# Substitutions in a minibinder against an Hsp20/alpha crystallin family protein

The target was an Hsp20/alpha crystallin family protein from a Verrucomicrobiota bacterium.

Target sequence: MDMSREPEKQPRWWVPHTDVFVTDAGMTILVELAGTRKEDLEVTVEGGRLRIQGDRPHPYPGNHAGTTHLVREIEFGNFETVLEVPQGYEIKKAKASYAAGFFRIEVPKQL

Starting binder sequence: QPELEEYLLRLVRSTQDGGTAVRVEIDREAHYMFQGDEAVVLRPVIVVYDDGSEERVTPILIEPAEVALARFLAEQQ

A model of the two together, with the target as the first chain:
């Protein structure tokens, strides 16, 4: 196979929508994870990288006879996003909170 | 495009211990958040390492708004 360099050799977990804001105090990272329980959410810091992963369960588990999906846009199951935080922000001092389906991470400025 | 991938490779190497990344490929569309004179850009990539392994990473970039806007508009074509 002459396509040995093809990207996409890894499992594809879904990627949650993420907004990032900057202020004089630092950086706010806001991840939309509605329906995810806090105990099913994991955050790790790896150098300058922030890994957010977990599992958003389907509200109607299982495939039942008589179910037809006419529109299917909402992602469920395993998710992962790996964010690389730019220089100038102190990732080790980041503070996180989870409320109302939003995971929020505040990363203070360095200096 | 090759210039962007090279820039992102340098960025990934500078923020990662060991510097084993050898290539970066654009993964998905970038997400732009404009804030005054700056933009925050999320730029999903696939990082390829010297052992052939790959990882999906999203660098968070802070750029002058005018630079980011020009790039954003060019990408709408």
């Amino acid at each position: 196979m002459d396509m040995s360099r093809e990207p996409e050799k890894q499992p594809r977990w879904w990627v949650p929508h993420t907004d990032v804001f900057v202020t004089d105090a630092g950086m706010t990272i806001l991840v939309e994870l509605a329906g995810t329980r806090k105990e099913d959410l994991e955050v790790t810091v790896e150098g300058g990288r922030l890994r957010i992963q977990g599992d958003r369960p389907h509200p109607y588990p299982g495939n039942h006879a008589g179910t037809t999906h006419l529109v299917r846009e909402i992602e469920f199951g395993n998710f992962e996003t790996v964010l690389e935080v730019p220089q100038g922000y102190e990732i080790k001092k980041a503070k996180a909170s989870y409320a109302a389906g939003f995971f929020r991470i505040e990363v203070p400025k360095q200096l | 495009q090759p210039e962007l991938e090279e820039y992102l490779l340098r960025l990934v190497r500078s923020t990662q211990d060991g510097g084993t990344a050898v290539r970066v490929e654009i993964d998905r569309e970038a997400h732009y958040m404009f804030q005054g004179d700056e933009a925050v850009v999320l730029r999903p990539v696939i990082v390829v390492y010297d052992d052939g392994s790959e990882e999906r990473v999203t660098p968070i970039l802070i750029e002058p708004a005018e630079v980011a806007l020009a790039r954003f508009l060019a990408e709408q074509q």

All structures and effects on binding described here were predicted by computer, and none was measured.

## Design 1: L42Y

Replacing L42 with tyrosine in the binder's third strand was predicted to weaken binding greatly. The leucine had rested against T18 and V20 on a target strand, whereas the variant could not be placed on the target reliably. Tyrosine is longer, more rigid and polar at its tip, so it probably did not fit the space that leucine filled.

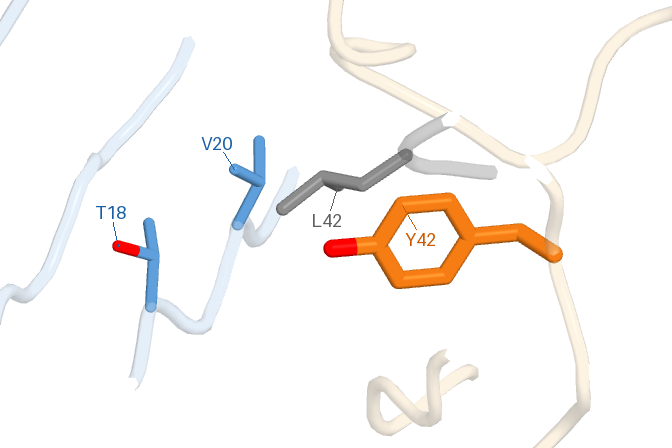
L42Y overlaid on the parent pose near target T18 and V20, with the old side chain in gray, the new one in orange and target residues in blue. Here and below, any dashes link polar atoms that lie close in one sampled model; the text goes by what most predictions agree on, which may be fewer bonds.

## Design 2: Q16S

With Q16S, in a binder loop, the design scored about level with the parent sequence. Glutamine had hydrogen bonded to target R49, while the shorter serine only grazed target R49 and E84. That bond apparently added little, as is common where water can take a partner's place. The substitution was not kept.

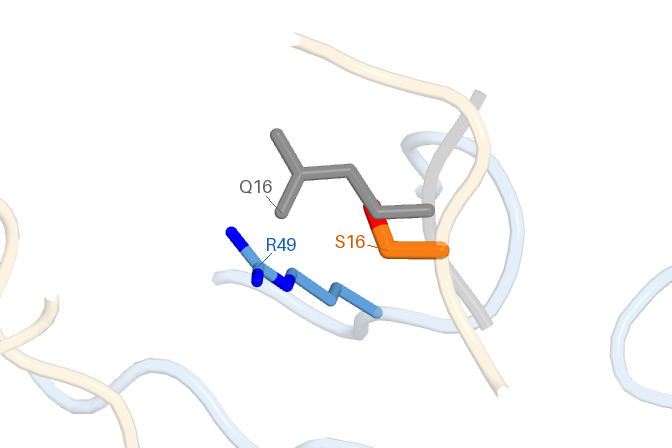
Q16S beside target R49.

## Design 3: R28K, E55T and T58M

The combination of R28K, E55T and T58M underperformed by a wide margin in silico. In the binder's first strand, K28 lost the arginine's contact with target V15. In the fourth, T55 gave up the glutamate's salt bridges to target R49 and R51. M58 preserved the backbone hydrogen bonds to target V82 and E84, along with the contact with L83.

Those backbone bonds paired the binder's fourth strand with a target strand, as in a β-sheet. Since the pairing survived, the lost salt bridges were a plausible cause, although the three effects could not be separated.

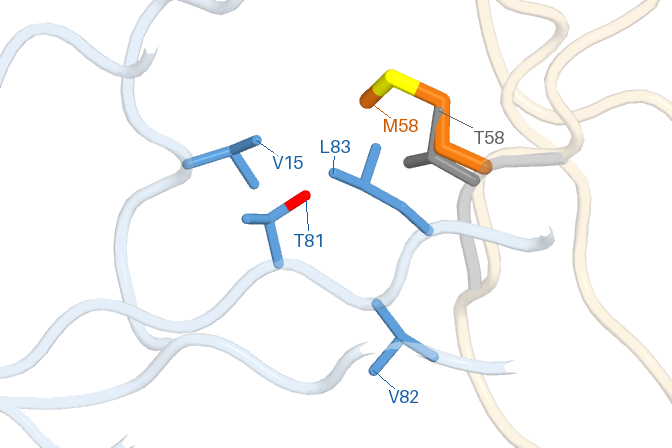
T58M with target V15, T81, V82 and L83.

## Design 4: T15Q and R28S

Together, T15Q and R28S left predicted binding essentially unchanged. In the binder's first helix, T15 had touched and hydrogen bonded to target E84. Glutamine did the same and reached further, meeting target P86 and Q87 and bonding to the backbone at G48 and V85. S28 lost contact with target V15, which binder R56 now touched instead.

Gains and losses may have cancelled, or neither may have mattered much. Extra contacts did not guarantee a better prediction, and the parent sequence stayed.

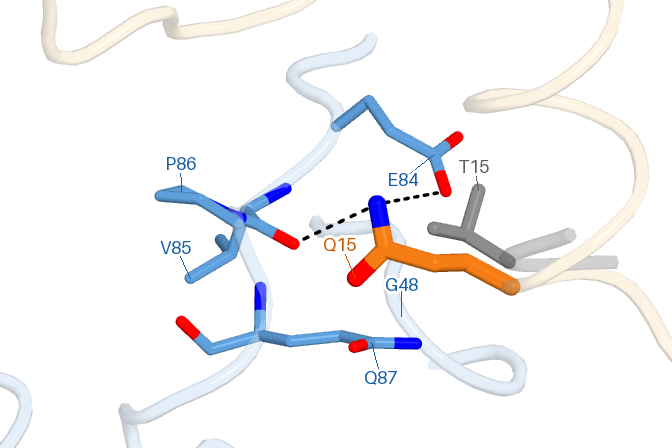
T15Q with target G48, E84, V85, P86 and Q87.

## Design 5: V47E and T58Y

The design carrying V47E and T58Y was expected to be a much weaker binder. Its position on the target was uncertain, so its contacts could not be read. Binder V47, in the third strand, had only brushed target R49, but T58 lay in the paired strand against target L83. A bulky ring there might have disturbed the pairing, or glutamate, a poorer strand former than valine, might have unsettled the binder's own sheet.

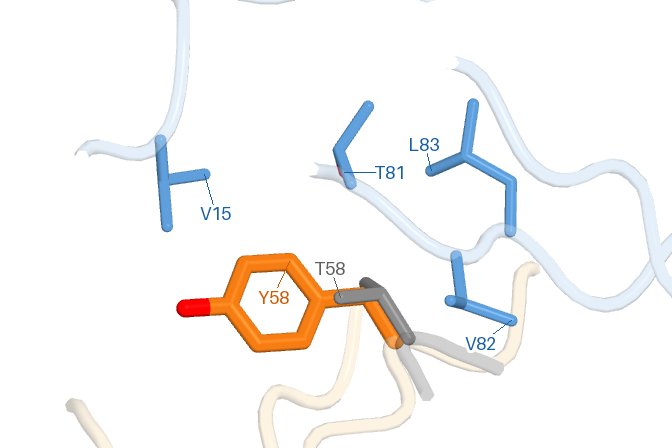
T58Y with target V15, T81, V82 and L83.

## Design 6: H31F and L42F

Introducing H31F and L42F gave a design that scored far below the parent sequence, with no dependable binding arrangement. H31, in the binder's second strand, had been at the fringe of target T18 and D19, where phenylalanine would offer nothing to polar groups. L42F again put a ring where leucine had met target T18 and V20. Alongside design 1, this suggested that size or shape mattered more than tyrosine's hydroxyl, though H31F may also have contributed.

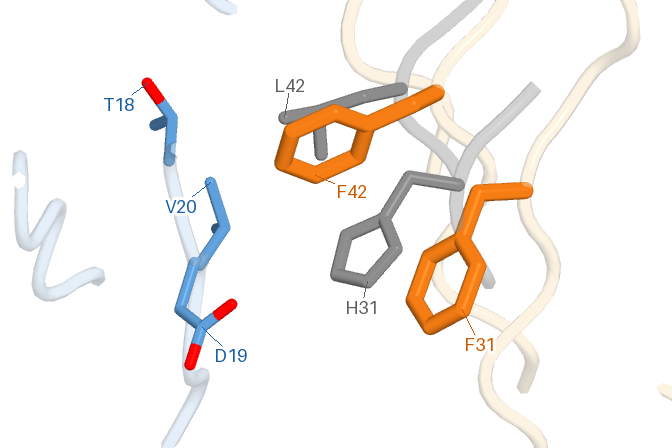
L42F and H31F near target T18, D19 and V20.

## Design 7: I60K

The single substitution I60K was predicted to bind far worse. From the binder's fourth strand, isoleucine had nestled among target V20, M27, L83 and P86 while its backbone hydrogen bonded to E84. The lysine variant had no well-defined place on the target. Burying a charge among nonpolar side chains means stripping away its water with little in return, which probably explained the loss.

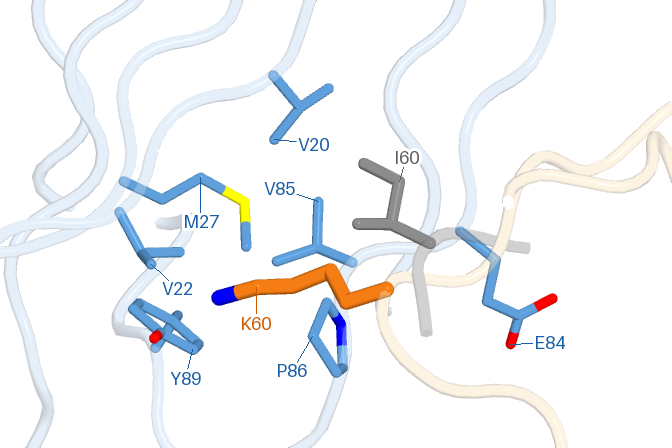
I60K overlaid on the parent pose among target V20, V22, M27, E84, V85, P86 and Y89.

## Design 8: V40R, I46W and R56A

Combining V40R, I46W and R56A also underperformed heavily in silico, and the modelled complex was unreliable. In the binder's third strand, V40 had covered target V20 and V22, while I46 had made no lasting contact. Binder R56 had hydrogen bonded to the backbone of target W13, despite lying near the like-charged R12. A long, charged arginine facing two valines seemed the poorest match, but lost bonding or a fold strained by tryptophan could also have been responsible.

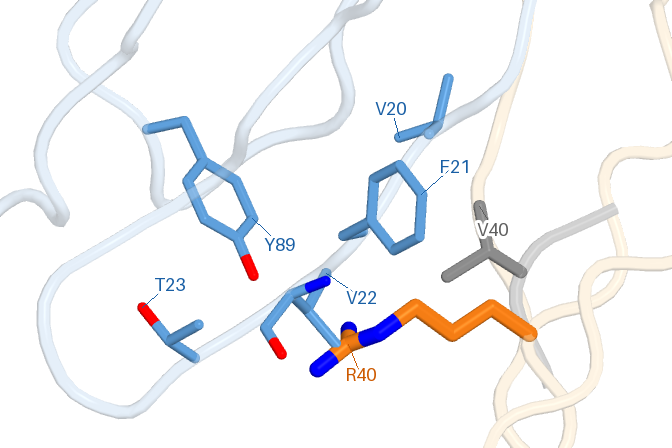
V40R overlaid on the parent pose near target V20, F21, V22, T23 and Y89.

## Design 9: Q35A

Shortening Q35 to alanine in the binder's second strand was predicted to weaken binding, though less severely. Glutamine had lain against target F21 and hydrogen bonded to the backbone of V22. Alanine maintained neither interaction, and new packing between binder Q16 and target R49 did not make up the difference. The site appeared to reward a side chain long enough to reach the target's backbone and polar enough to bond with it.

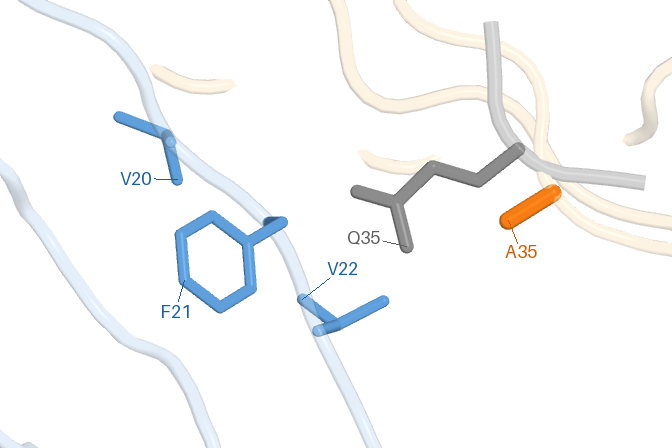
Q35A with target V20, F21 and V22.

## Design 10: Q35M, E54A and E55Y

The design with Q35M, E54A and E55Y scored below the parent sequence. Methionine touched target V22 but lacked glutamine's hydrogen bond and its contact with F21. Binder position 54, in the fourth strand, met the target only faintly before and after. Y55 exchanged the salt bridges to target R49 and R51 for packing and backbone hydrogen bonds at S4, R5 and E6. That terminal stretch of the target may be flexible and so a poor anchor, although the change at position 35 might have accounted for the decline by itself.

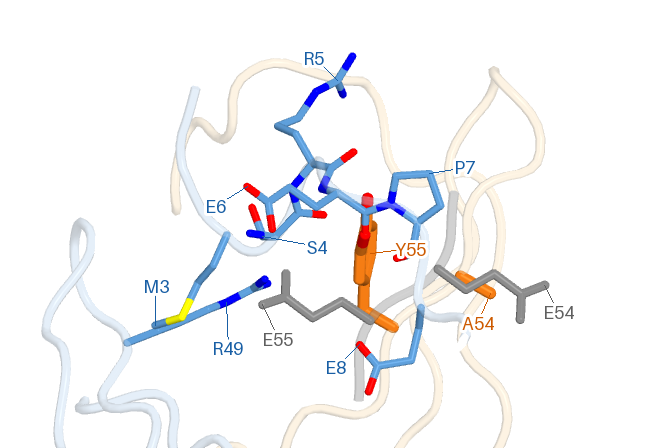
E55Y and E54A with target M3 through E8 and R49.

## Design 11: H31R

On its own, H31R outperformed the parent sequence in silico. Histidine had scarcely reached target T18 and D19, whereas arginine hydrogen bonded to the T18 backbone and formed a salt bridge with D19. Its length and positive charge likely turned a near miss into a useful interaction. Because nothing else was altered, the gain belonged to this substitution, and the design became the parent sequence.

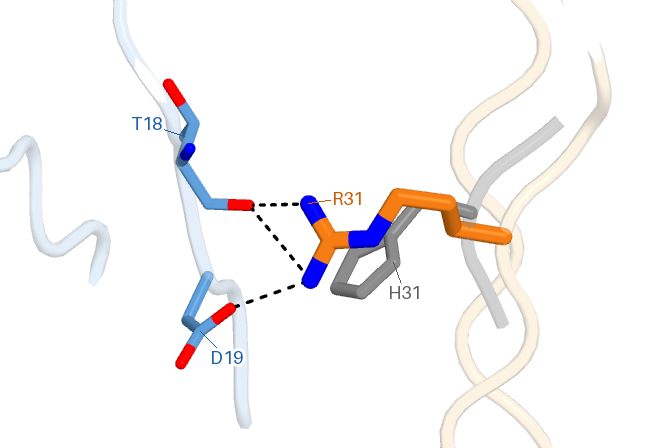
H31R with target T18 and D19.

## Design 12: Q35I, R56G and V57A

Adding Q35I, R56G and V57A was predicted to weaken binding sharply, and no trustworthy arrangement emerged. Isoleucine could not supply Q35's side-chain hydrogen bond to target V22. In the current parent sequence, R56 only skimmed target W13, V15 and V82, while binder V57 leaned on target R49 and V82. Glycine and alanine both favor strands less than the residues they replaced, so they may have loosened the segment leading into the strand pairing.

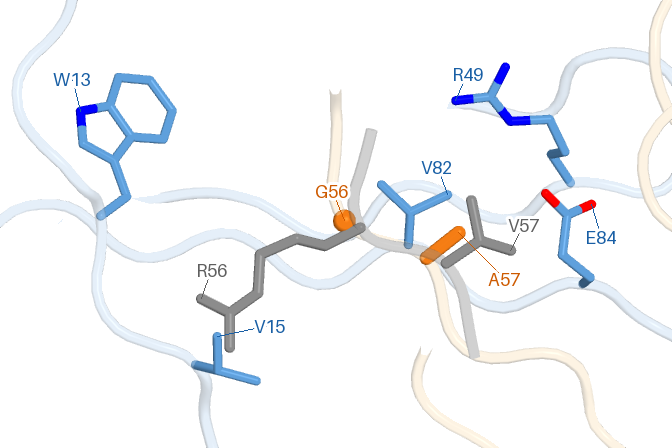
V57A and R56G with target W13, V15, R49, V82 and E84.

## Design 13: M33F, L42N and E54R

With M33F, L42N and E54R, the design was expected to be a far weaker binder. Again its placement was unresolved. Binder M33, in the second strand, and L42 had both contacted target V20, whereas E54 had no persistent partner. Putting a rigid ring and a polar amide beside that valine could have spoiled the nonpolar fit. Every replacement for L42 so far had accompanied a large predicted loss, though only tyrosine was tested alone.

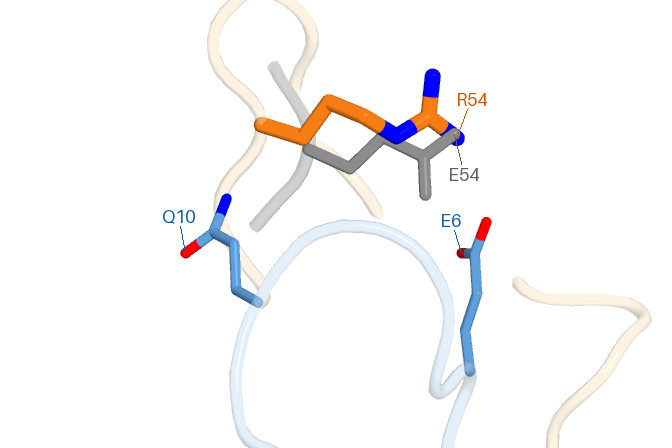
E54R with target E6 and Q10.

## Design 14: E54R and P59V

Paired with P59V, E54R gave a design that was predicted to bind better. Binder position 54 still had no stable contact. Position 59 went from a glancing contact with target E84 to packing against it. Proline lacks a backbone NH and tends to distort strands, so valine may have steadied the stretch between binder T58 and I60, both bonded to the target's backbone.

Neither substitution was tested alone, but this result made E54R an unlikely sole cause of the loss in design 13. The gain came even though binder Q16 lost its bond to target R49 and Q35 lost its hold on target F21 and V22. Both substitutions entered the parent sequence.

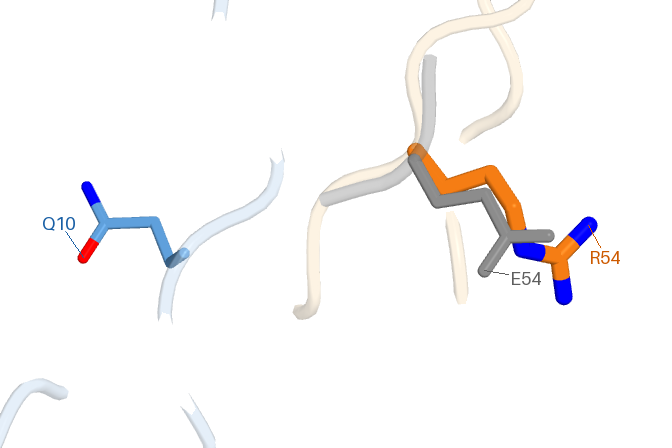
E54R with target Q10.

## Design 15: T15R, E38R and I62V

The trio T15R, E38R and I62V scored above the parent sequence. Where threonine had hydrogen bonded to target E84, R15 formed a salt bridge, and it also lay along P86 and Q87 and bonded to the V85 backbone. Binder position 38, in the third strand, remained out of steady contact. V62, in the fourth, loosened the isoleucine's packing against target P86 and Y89, and binder Q35 regained its bond to target V22.

Glutamine at position 15 had reached much the same residues in design 4 with no net gain, which suggested that charge mattered. The accompanying substitutions differed, however, so this remained an inference. All three were carried forward.

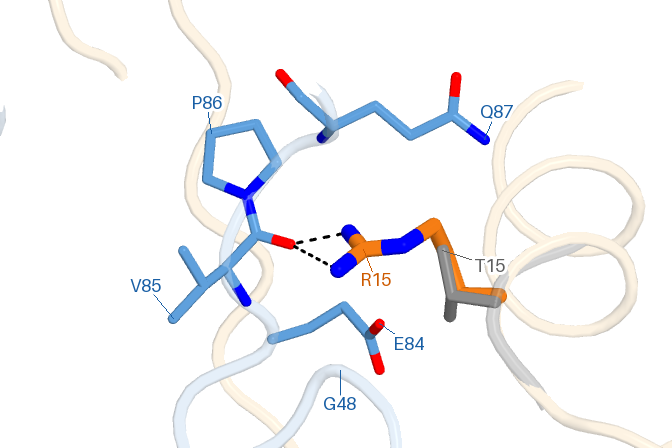
T15R with target G48, E84, V85, P86 and Q87.

## Design 16: Y7E, D17E and F72Y

Y7E, D17E and F72Y together made no appreciable difference to predicted binding. Binder positions 7 and 72, in the first and second helices, had no sustained target contact in either form. In a binder loop, E17 reached further than aspartate, touching target G47 and hydrogen bonding to its backbone. This added contact brought no evident benefit, and the substitutions were dropped.

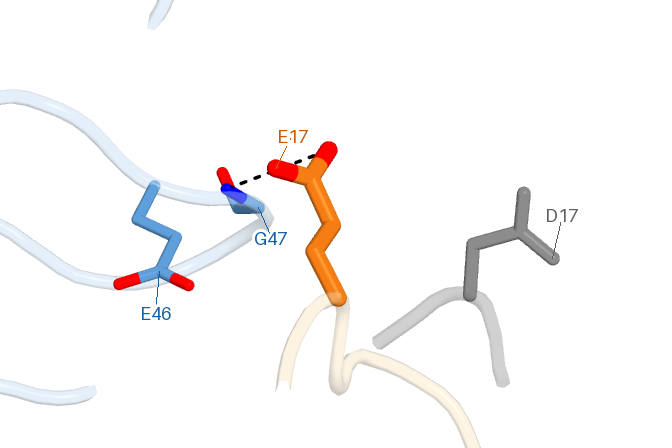
D17E near target E46 and G47, with the parent binder overlaid on the new pose.

## Design 17: P2A

P2A, at the start of the binder's first helix, performed much like the parent sequence in silico. Neither proline nor alanine engaged the target, which fitted the neutral result. Proline was retained.

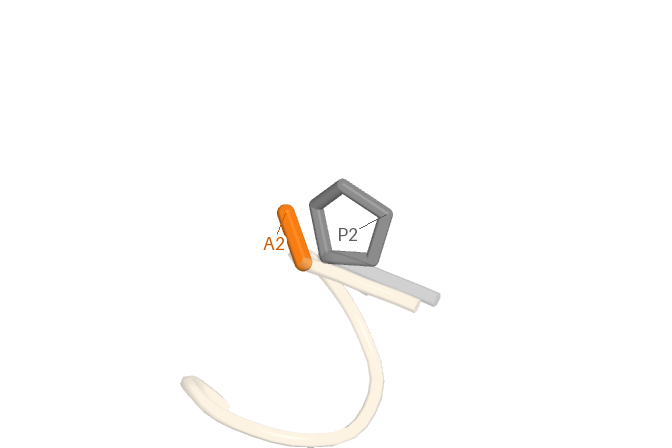
P2A, with no target residue near enough to be drawn.

## What the predictions favored

Design 15 was the best overall, carrying T15R, H31R, E38R, E54R, P59V and I62V. It was predicted to bind far better than the starting design, with a confidently modelled interface.

Final binder sequence: QPELEEYLLRLVRSRQDGGTAVRVEIDREARYMFQGDRAVVLRPVIVVYDDGSRERVTVILVEPAEVALARFLAEQQ

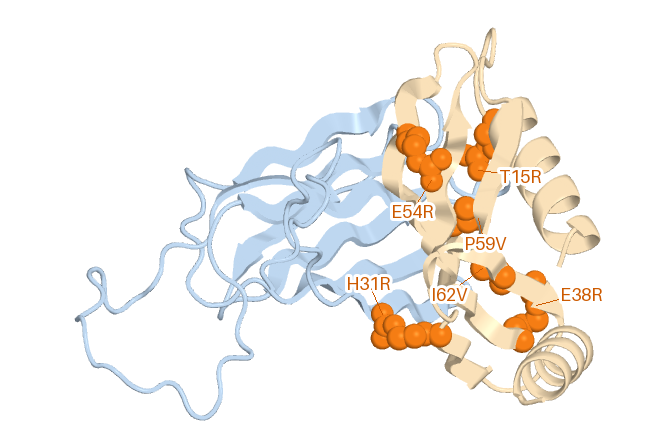
The final complex, with the target in pale blue, the binder in pale orange and side chains that differ from the start as orange spheres.

The predictions favored a binder strand paired with target V82 to E84 through the backbones of T58 and I60, with strand-forming valines at 57 and 59. Beside it, they favored aliphatic side chains at binder positions 40, 42 and 60, covering target V20, V22, M27 and P86. The evidence was most direct for L42 and I60.

Around that core, the preferred side chains complemented the target's polar groups. Arginine at binder position 31 paired with target D19, and glutamine at 35 reached the V22 backbone. With support only from combined substitutions, arginine at 15 suited target E84, and glutamate at 55 suited target R49 and R51.

The predictions argued against charge in the nonpolar patch, aromatic rings at binder position 42 and shortening Q35. Less certainly, they disfavored giving up the E55 salt bridges or placing poor strand formers in or beside the paired strand.